User: This site on KaiC from Halobacteria sets an exposed strand beside an acidic helix with leucines on its surface. How can a minibinder satisfy backbone hydrogen bonds, oily side chains and charges all at once?

Target: MSRRLPTGIDVLDRRLDGGIPAGSVVTLSASPASQSELLLYELTVSRETLYLTTERSSEAVLDALERTNAPTGSPEIRHVAGEAPLDGINRLLGTLPQESTLLIDPVDALERRELGRYRRFLNGLQTAMVNTESVAVLHCLSGRSPPAGRDLTEYMADVVFSLDTRVSGESIENRLAVPKFRGGRALSETIKLELGDRVRIDTSRDIA

Starting binder: QRKLLEELEGKTKKGKLVKGELYFKKGKAILKASTDDEEVYKLIPLNKNSTLKSLVKKFKKFLEKFIKEQNAKE

Reply: The starting design pairs a strand with the target's: binder Tyr41 and Leu43 make backbone hydrogen bonds to target Ile77 and Pro75, and both rest against target Leu62. Salt bridges lie around them. All structures and outcomes here are computed predictions for the interface, not measurements.

User: What does K42R+L43Q do?

Reply: It comes out far behind the starting design, our template, in the prediction. Binder Arg42 keeps the salt bridge to target Glu48 but loses a hydrogen bond to target Ser74. Binder Gln43 gives up the pairing with target Pro75, which may loosen the strand.

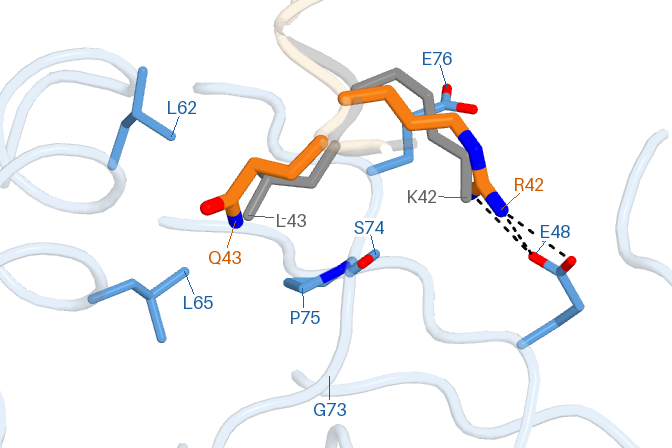
K42R+L43Q near target Glu48, Leu62 and Pro75, with old side chains gray, new ones orange and target residues blue. Each close-up shows one of several predicted models, with close polar atoms joined by dashes; some don't hold up in repeat predictions, and the text doesn't count them.

User: And I30R+K42N?

Reply: This variant falls far behind, with no reliable placement on the target. Binder Ile30 touches target Leu62 in the template, so a charge there may be unwelcome, but binder Lys42 is replaced too.

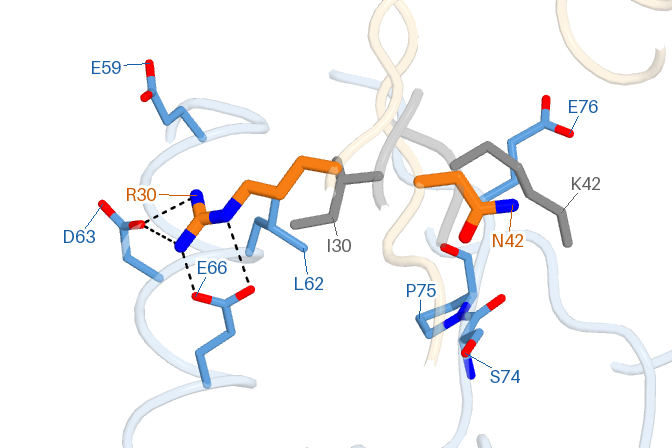
I30R+K42N with target Leu62, Ser74 and Glu76.

User: What about E39K+E69H?

Reply: It comes out about level, so the template stays. Binder Lys39 turns a like-charge encounter with target Glu59 into a salt bridge, while binder His69 trades the bridge to target Arg78 for contact with target Arg91 and Leu92. Gain and loss may cancel.

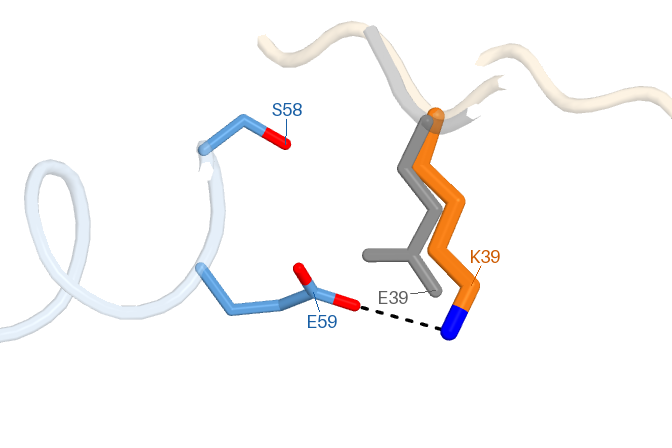
E39K beside target Ser58 and Glu59.

User: How does E38Q+K42N fare?

Reply: The prediction puts it far behind. Binder position 38 only grazes target Arg78 either way. Binder Asn42 bonds to the target backbone but loses lysine's bridge to target Glu48 and contact with target Glu76, suggesting that reach and charge matter.

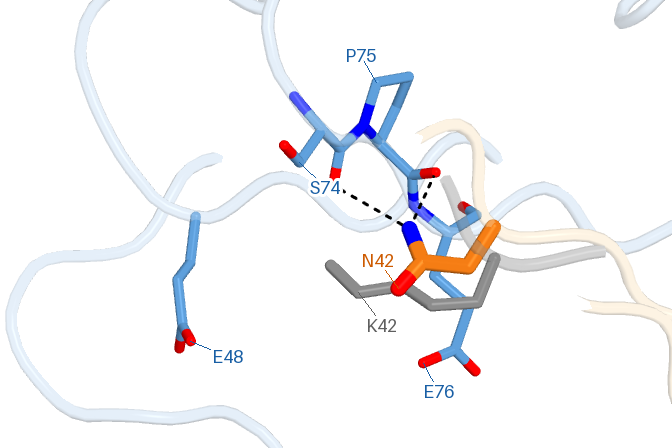
K42N with target Glu48, Ser74, Pro75 and Glu76.

User: What happens with Y41K+K65S?

Reply: It lands far behind, and its position is uncertain. The edits remove the binder ring lying over target Ser58, Glu59 and Leu62, and the charge that pairs with target Glu76. Either loss could be responsible.

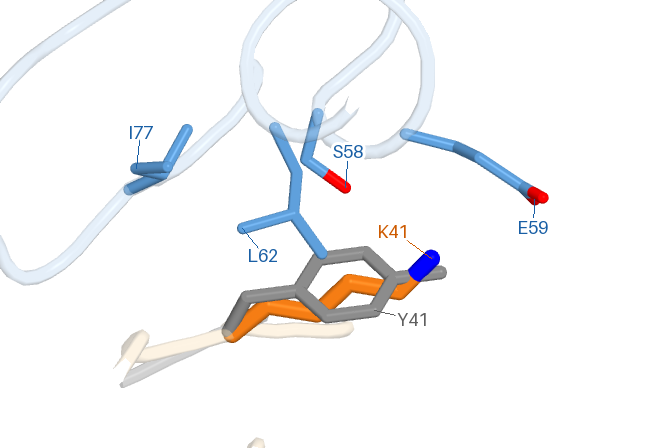
Y41K with target Ser58, Glu59, Leu62 and Ile77.

User: And Y41F+P45A?

Reply: The prediction is essentially unchanged, and neither edit is kept. Binder Phe41 preserves tyrosine's contacts, so the hydroxyl seems dispensable. Binder Ala45 replaces proline's contact with target Ser74 with a backbone hydrogen bond.

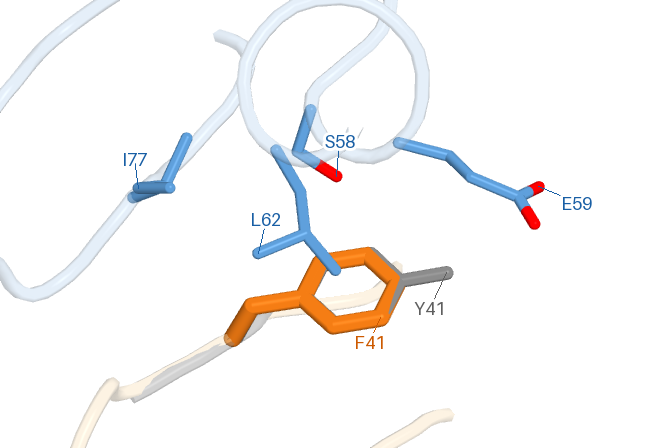
Y41F with target Ser58, Glu59, Leu62 and Ile77.

User: What does K25F+L43A give?

Reply: It comes out far behind, without a dependable bound arrangement. Phenylalanine cannot reproduce binder Lys25's salt bridge to target Glu66, and alanine is probably too short to cover target Leu62 and Pro75 as binder Leu43 does.

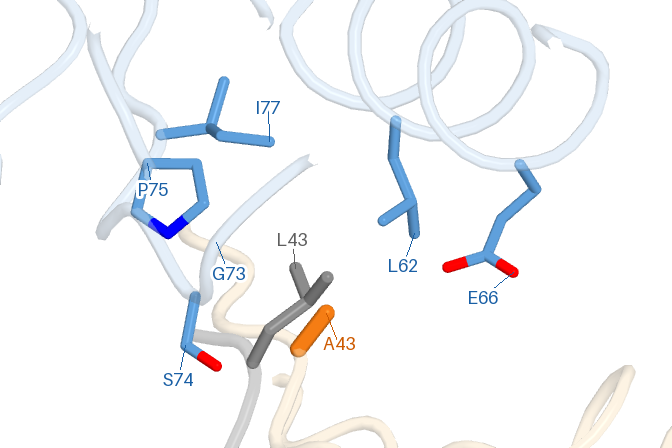
L43A with target Leu62, Ser74 and Pro75.

User: How about Y41A+L43F?

Reply: This variant trails far behind, and the prediction cannot settle where it sits. A new ring at binder position 43 apparently cannot make up for one removed at 41, although both positions face target Leu62 in the template.

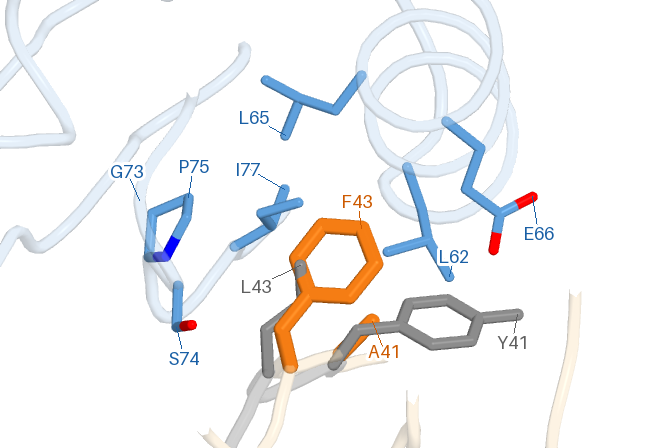
Y41A+L43F with target Leu62, Pro75 and Ile77.

User: And E38L+K73H?

Reply: It comes out behind. Binder Leu38 brushes target His79 instead of Arg78, and binder His73 gains a hydrogen bond to target Arg91 where lysine had no stable partner. Losing an acid near target Arg78 might matter, but the contacts give no clear explanation.

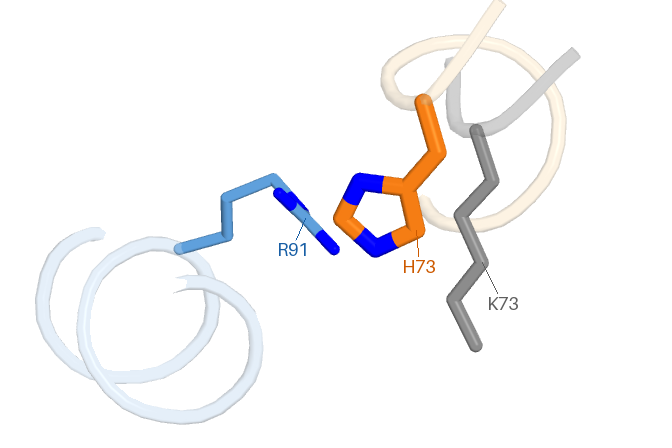
K73H beside target Arg91.

User: What comes of K42F+E69A?

Reply: In the prediction it drops far behind. Binder Phe42 lies along target Ser74, Pro75 and Glu76 but cannot bridge to target Glu48, and binder Ala69 loses the bridge to target Arg78. The ring's contact seems a poor exchange for those charge pairs.

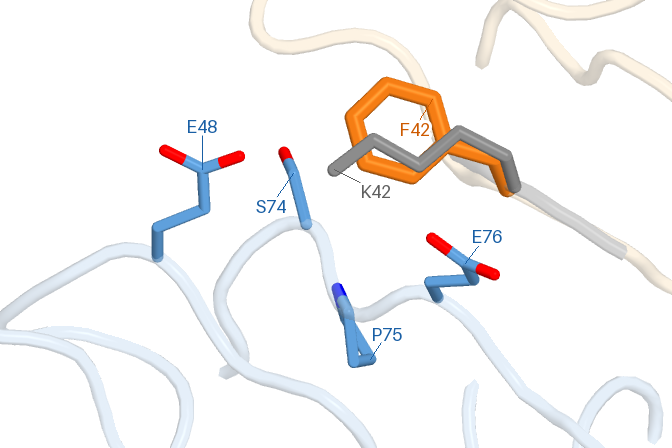
K42F with target Glu48, Ser74, Pro75 and Glu76.

User: What about K25S+K65R?

Reply: It comes out ahead and becomes the template, carrying both edits forward. Binder Ser25 hydrogen-bonds to target Glu66 in place of a salt bridge, and binder Arg65 keeps the bridge to target Glu76. Meanwhile binder Arg2 gains bridges to target Glu59, Asp63 and Glu66. The smaller serine may give it room on the acidic helix, though neither edit is seen alone.

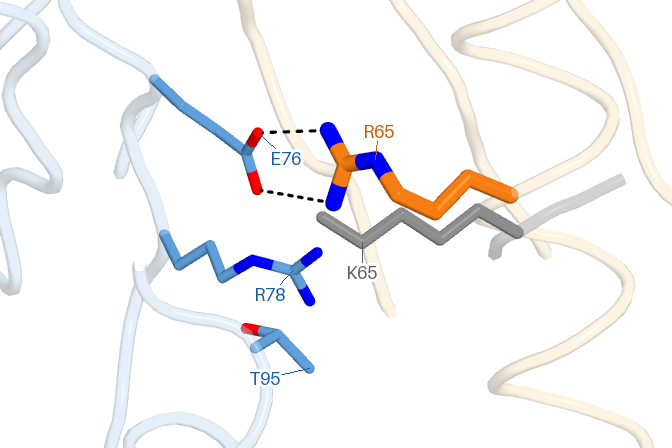
K65R with target Glu76, Arg78 and Thr95.

User: How does I30L+Y41Q compare?

Reply: It finishes far behind the new template. Binder Leu30 keeps isoleucine's contacts. Binder Gln41 retains the strand pairing and hydrogen-bonds to target Ser58 and Glu59, but loses the ring's close fit against them and target Ile77. Polar bonds seem not to replace that broad surface.

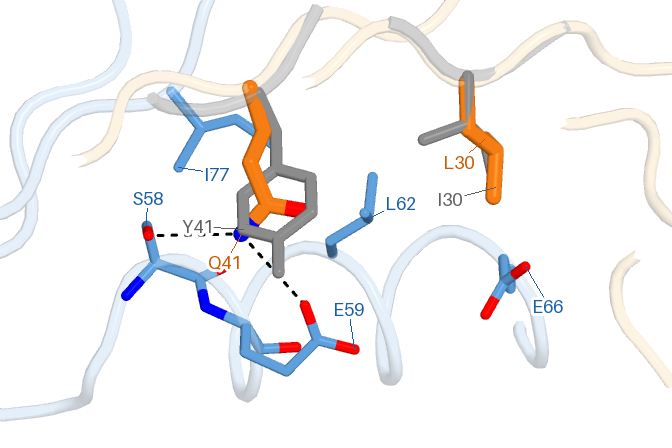
I30L+Y41Q with target Ser58, Glu59, Leu62 and Ile77.

User: And Y23L+K28H?

Reply: The variant comes out roughly even and is not adopted. Binder position 23 has no lasting target contact either way. Binder His28 bonds to target Glu66 where lysine bonded to the backbone of target Leu65, apparently a fair trade.

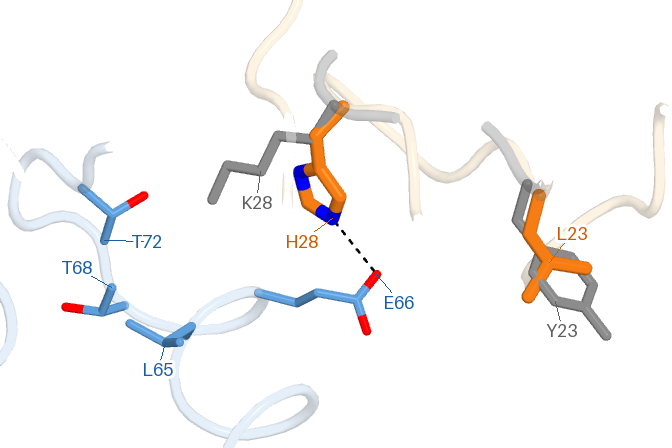
Y23L+K28H with target Leu65, Glu66 and Thr72.

User: What does V40G+L43Y do?

Reply: It falls far behind in the prediction. Binder Gly40 loses valine's snug contact with target Glu76 and Arg78, and glycine tends to weaken strands. Binder Tyr43 keeps its backbone pairing and reaches target Leu65 and Glu66, but binder Glu39 and Lys42 lose hydrogen bonds to the target.

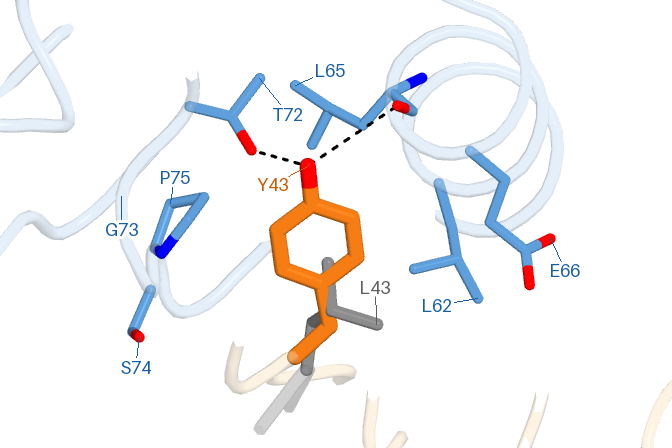
L43Y with target Leu62, Leu65, Glu66 and Pro75.

User: How about I30F+V40Q?

Reply: This pair comes out far behind. Binder Phe30 touches the same residues as isoleucine, while binder Gln40 bonds to target Arg78 but leaves target Glu76. Binder Tyr41 also loses its close fit with target Ile77, so the larger side chains may unsettle the strand.

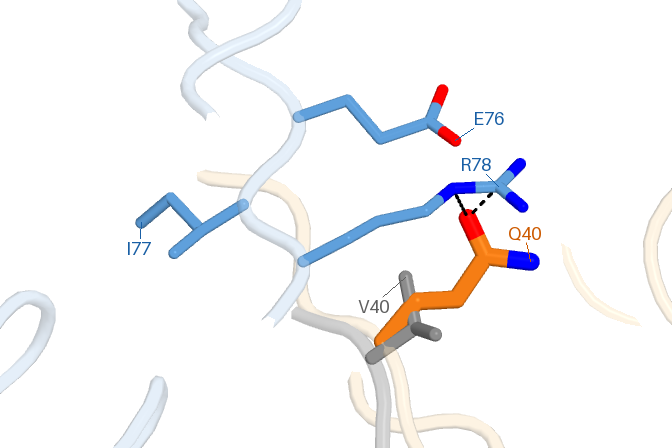
V40Q with target Glu76, Ile77 and Arg78.

User: And L43Y+F62Y?

Reply: The prediction places it behind. Binder Tyr62 adds hydrogen bonds to target Glu76 and Arg78 that phenylalanine cannot make, but binder Tyr43 loses the backbone bonds to target Ser74 and Pro75. Tyrosine may fit this spot less well than leucine.

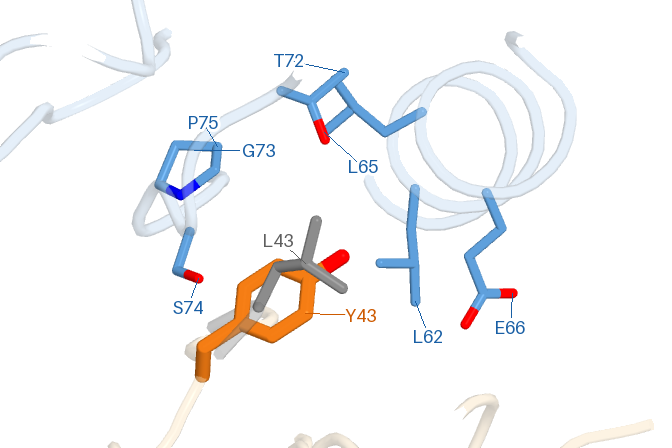
L43Y with target Leu62, Ser74 and Pro75.

User: What happens with K28R+P45Q?

Reply: It comes out ahead, and both edits enter the template. Binder Arg28 bonds to target Thr72 instead of the backbone of target Leu65. Where proline simply rested on the target loop, binder Gln45 hydrogen-bonds to its Thr72, Gly73 and Ser74. Binder Leu43 also gains contact with target Leu65. Satisfying the loop's polar groups plausibly helps, though the edits' effects cannot be separated.

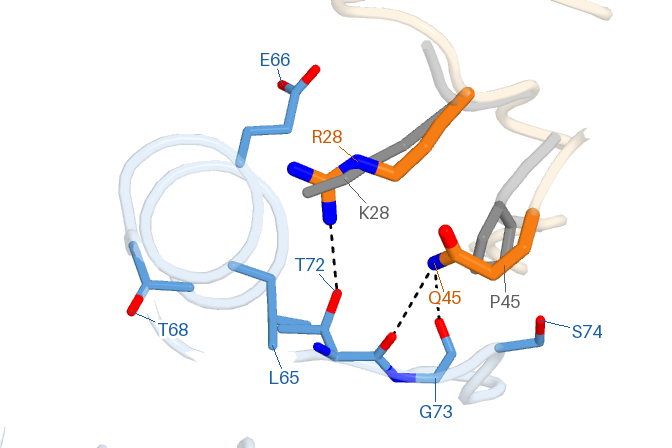
K28R+P45Q with target Leu65, Thr72, Gly73 and Ser74.

User: Which design is best overall?

Reply: The variant carrying K25S+K28R+P45Q+K65R, which comes out ahead of the start and has a confidently predicted interface.

Final binder: QRKLLEELEGKTKKGKLVKGELYFSKGRAILKASTDDEEVYKLIQLNKNSTLKSLVKKFKKFLERFIKEQNAKE

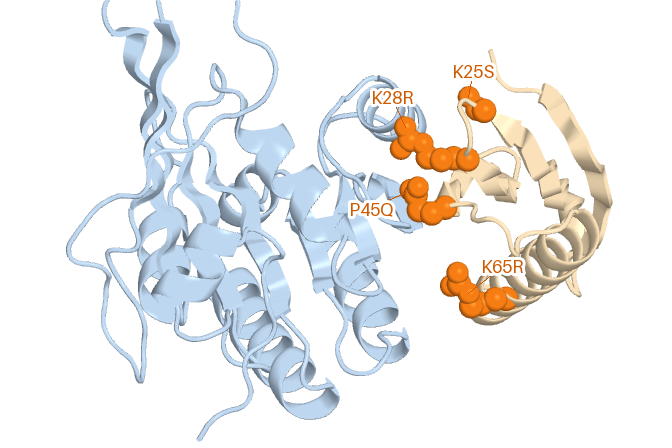
The whole final complex, with the target pale blue, the binder pale orange and side chains that differ from the start as orange spheres.

User: What does this target want from a binder?

Reply: The predictions favor a strand paired with target Pro75 and Ile77. On the binder, that means valine at 40, an aromatic ring at 41, lysine at 42 and leucine at 43, with nonpolar Ile30 helping to cover target Leu62.

Around this core they favor polar partners: binder Arg2 and Ser25 at the acidic helix, binder Arg65 at target Glu76, binder Glu38 and Glu69 at target Arg78, and hydrogen-bond donors at binder positions 28 and 45 for the target loop.

They disfavor variants that remove the ring at binder position 41 or replace binder Val40, Lys42 or Leu43, even when new contacts appear. Because the edits come in pairs, each single-position preference remains an inference.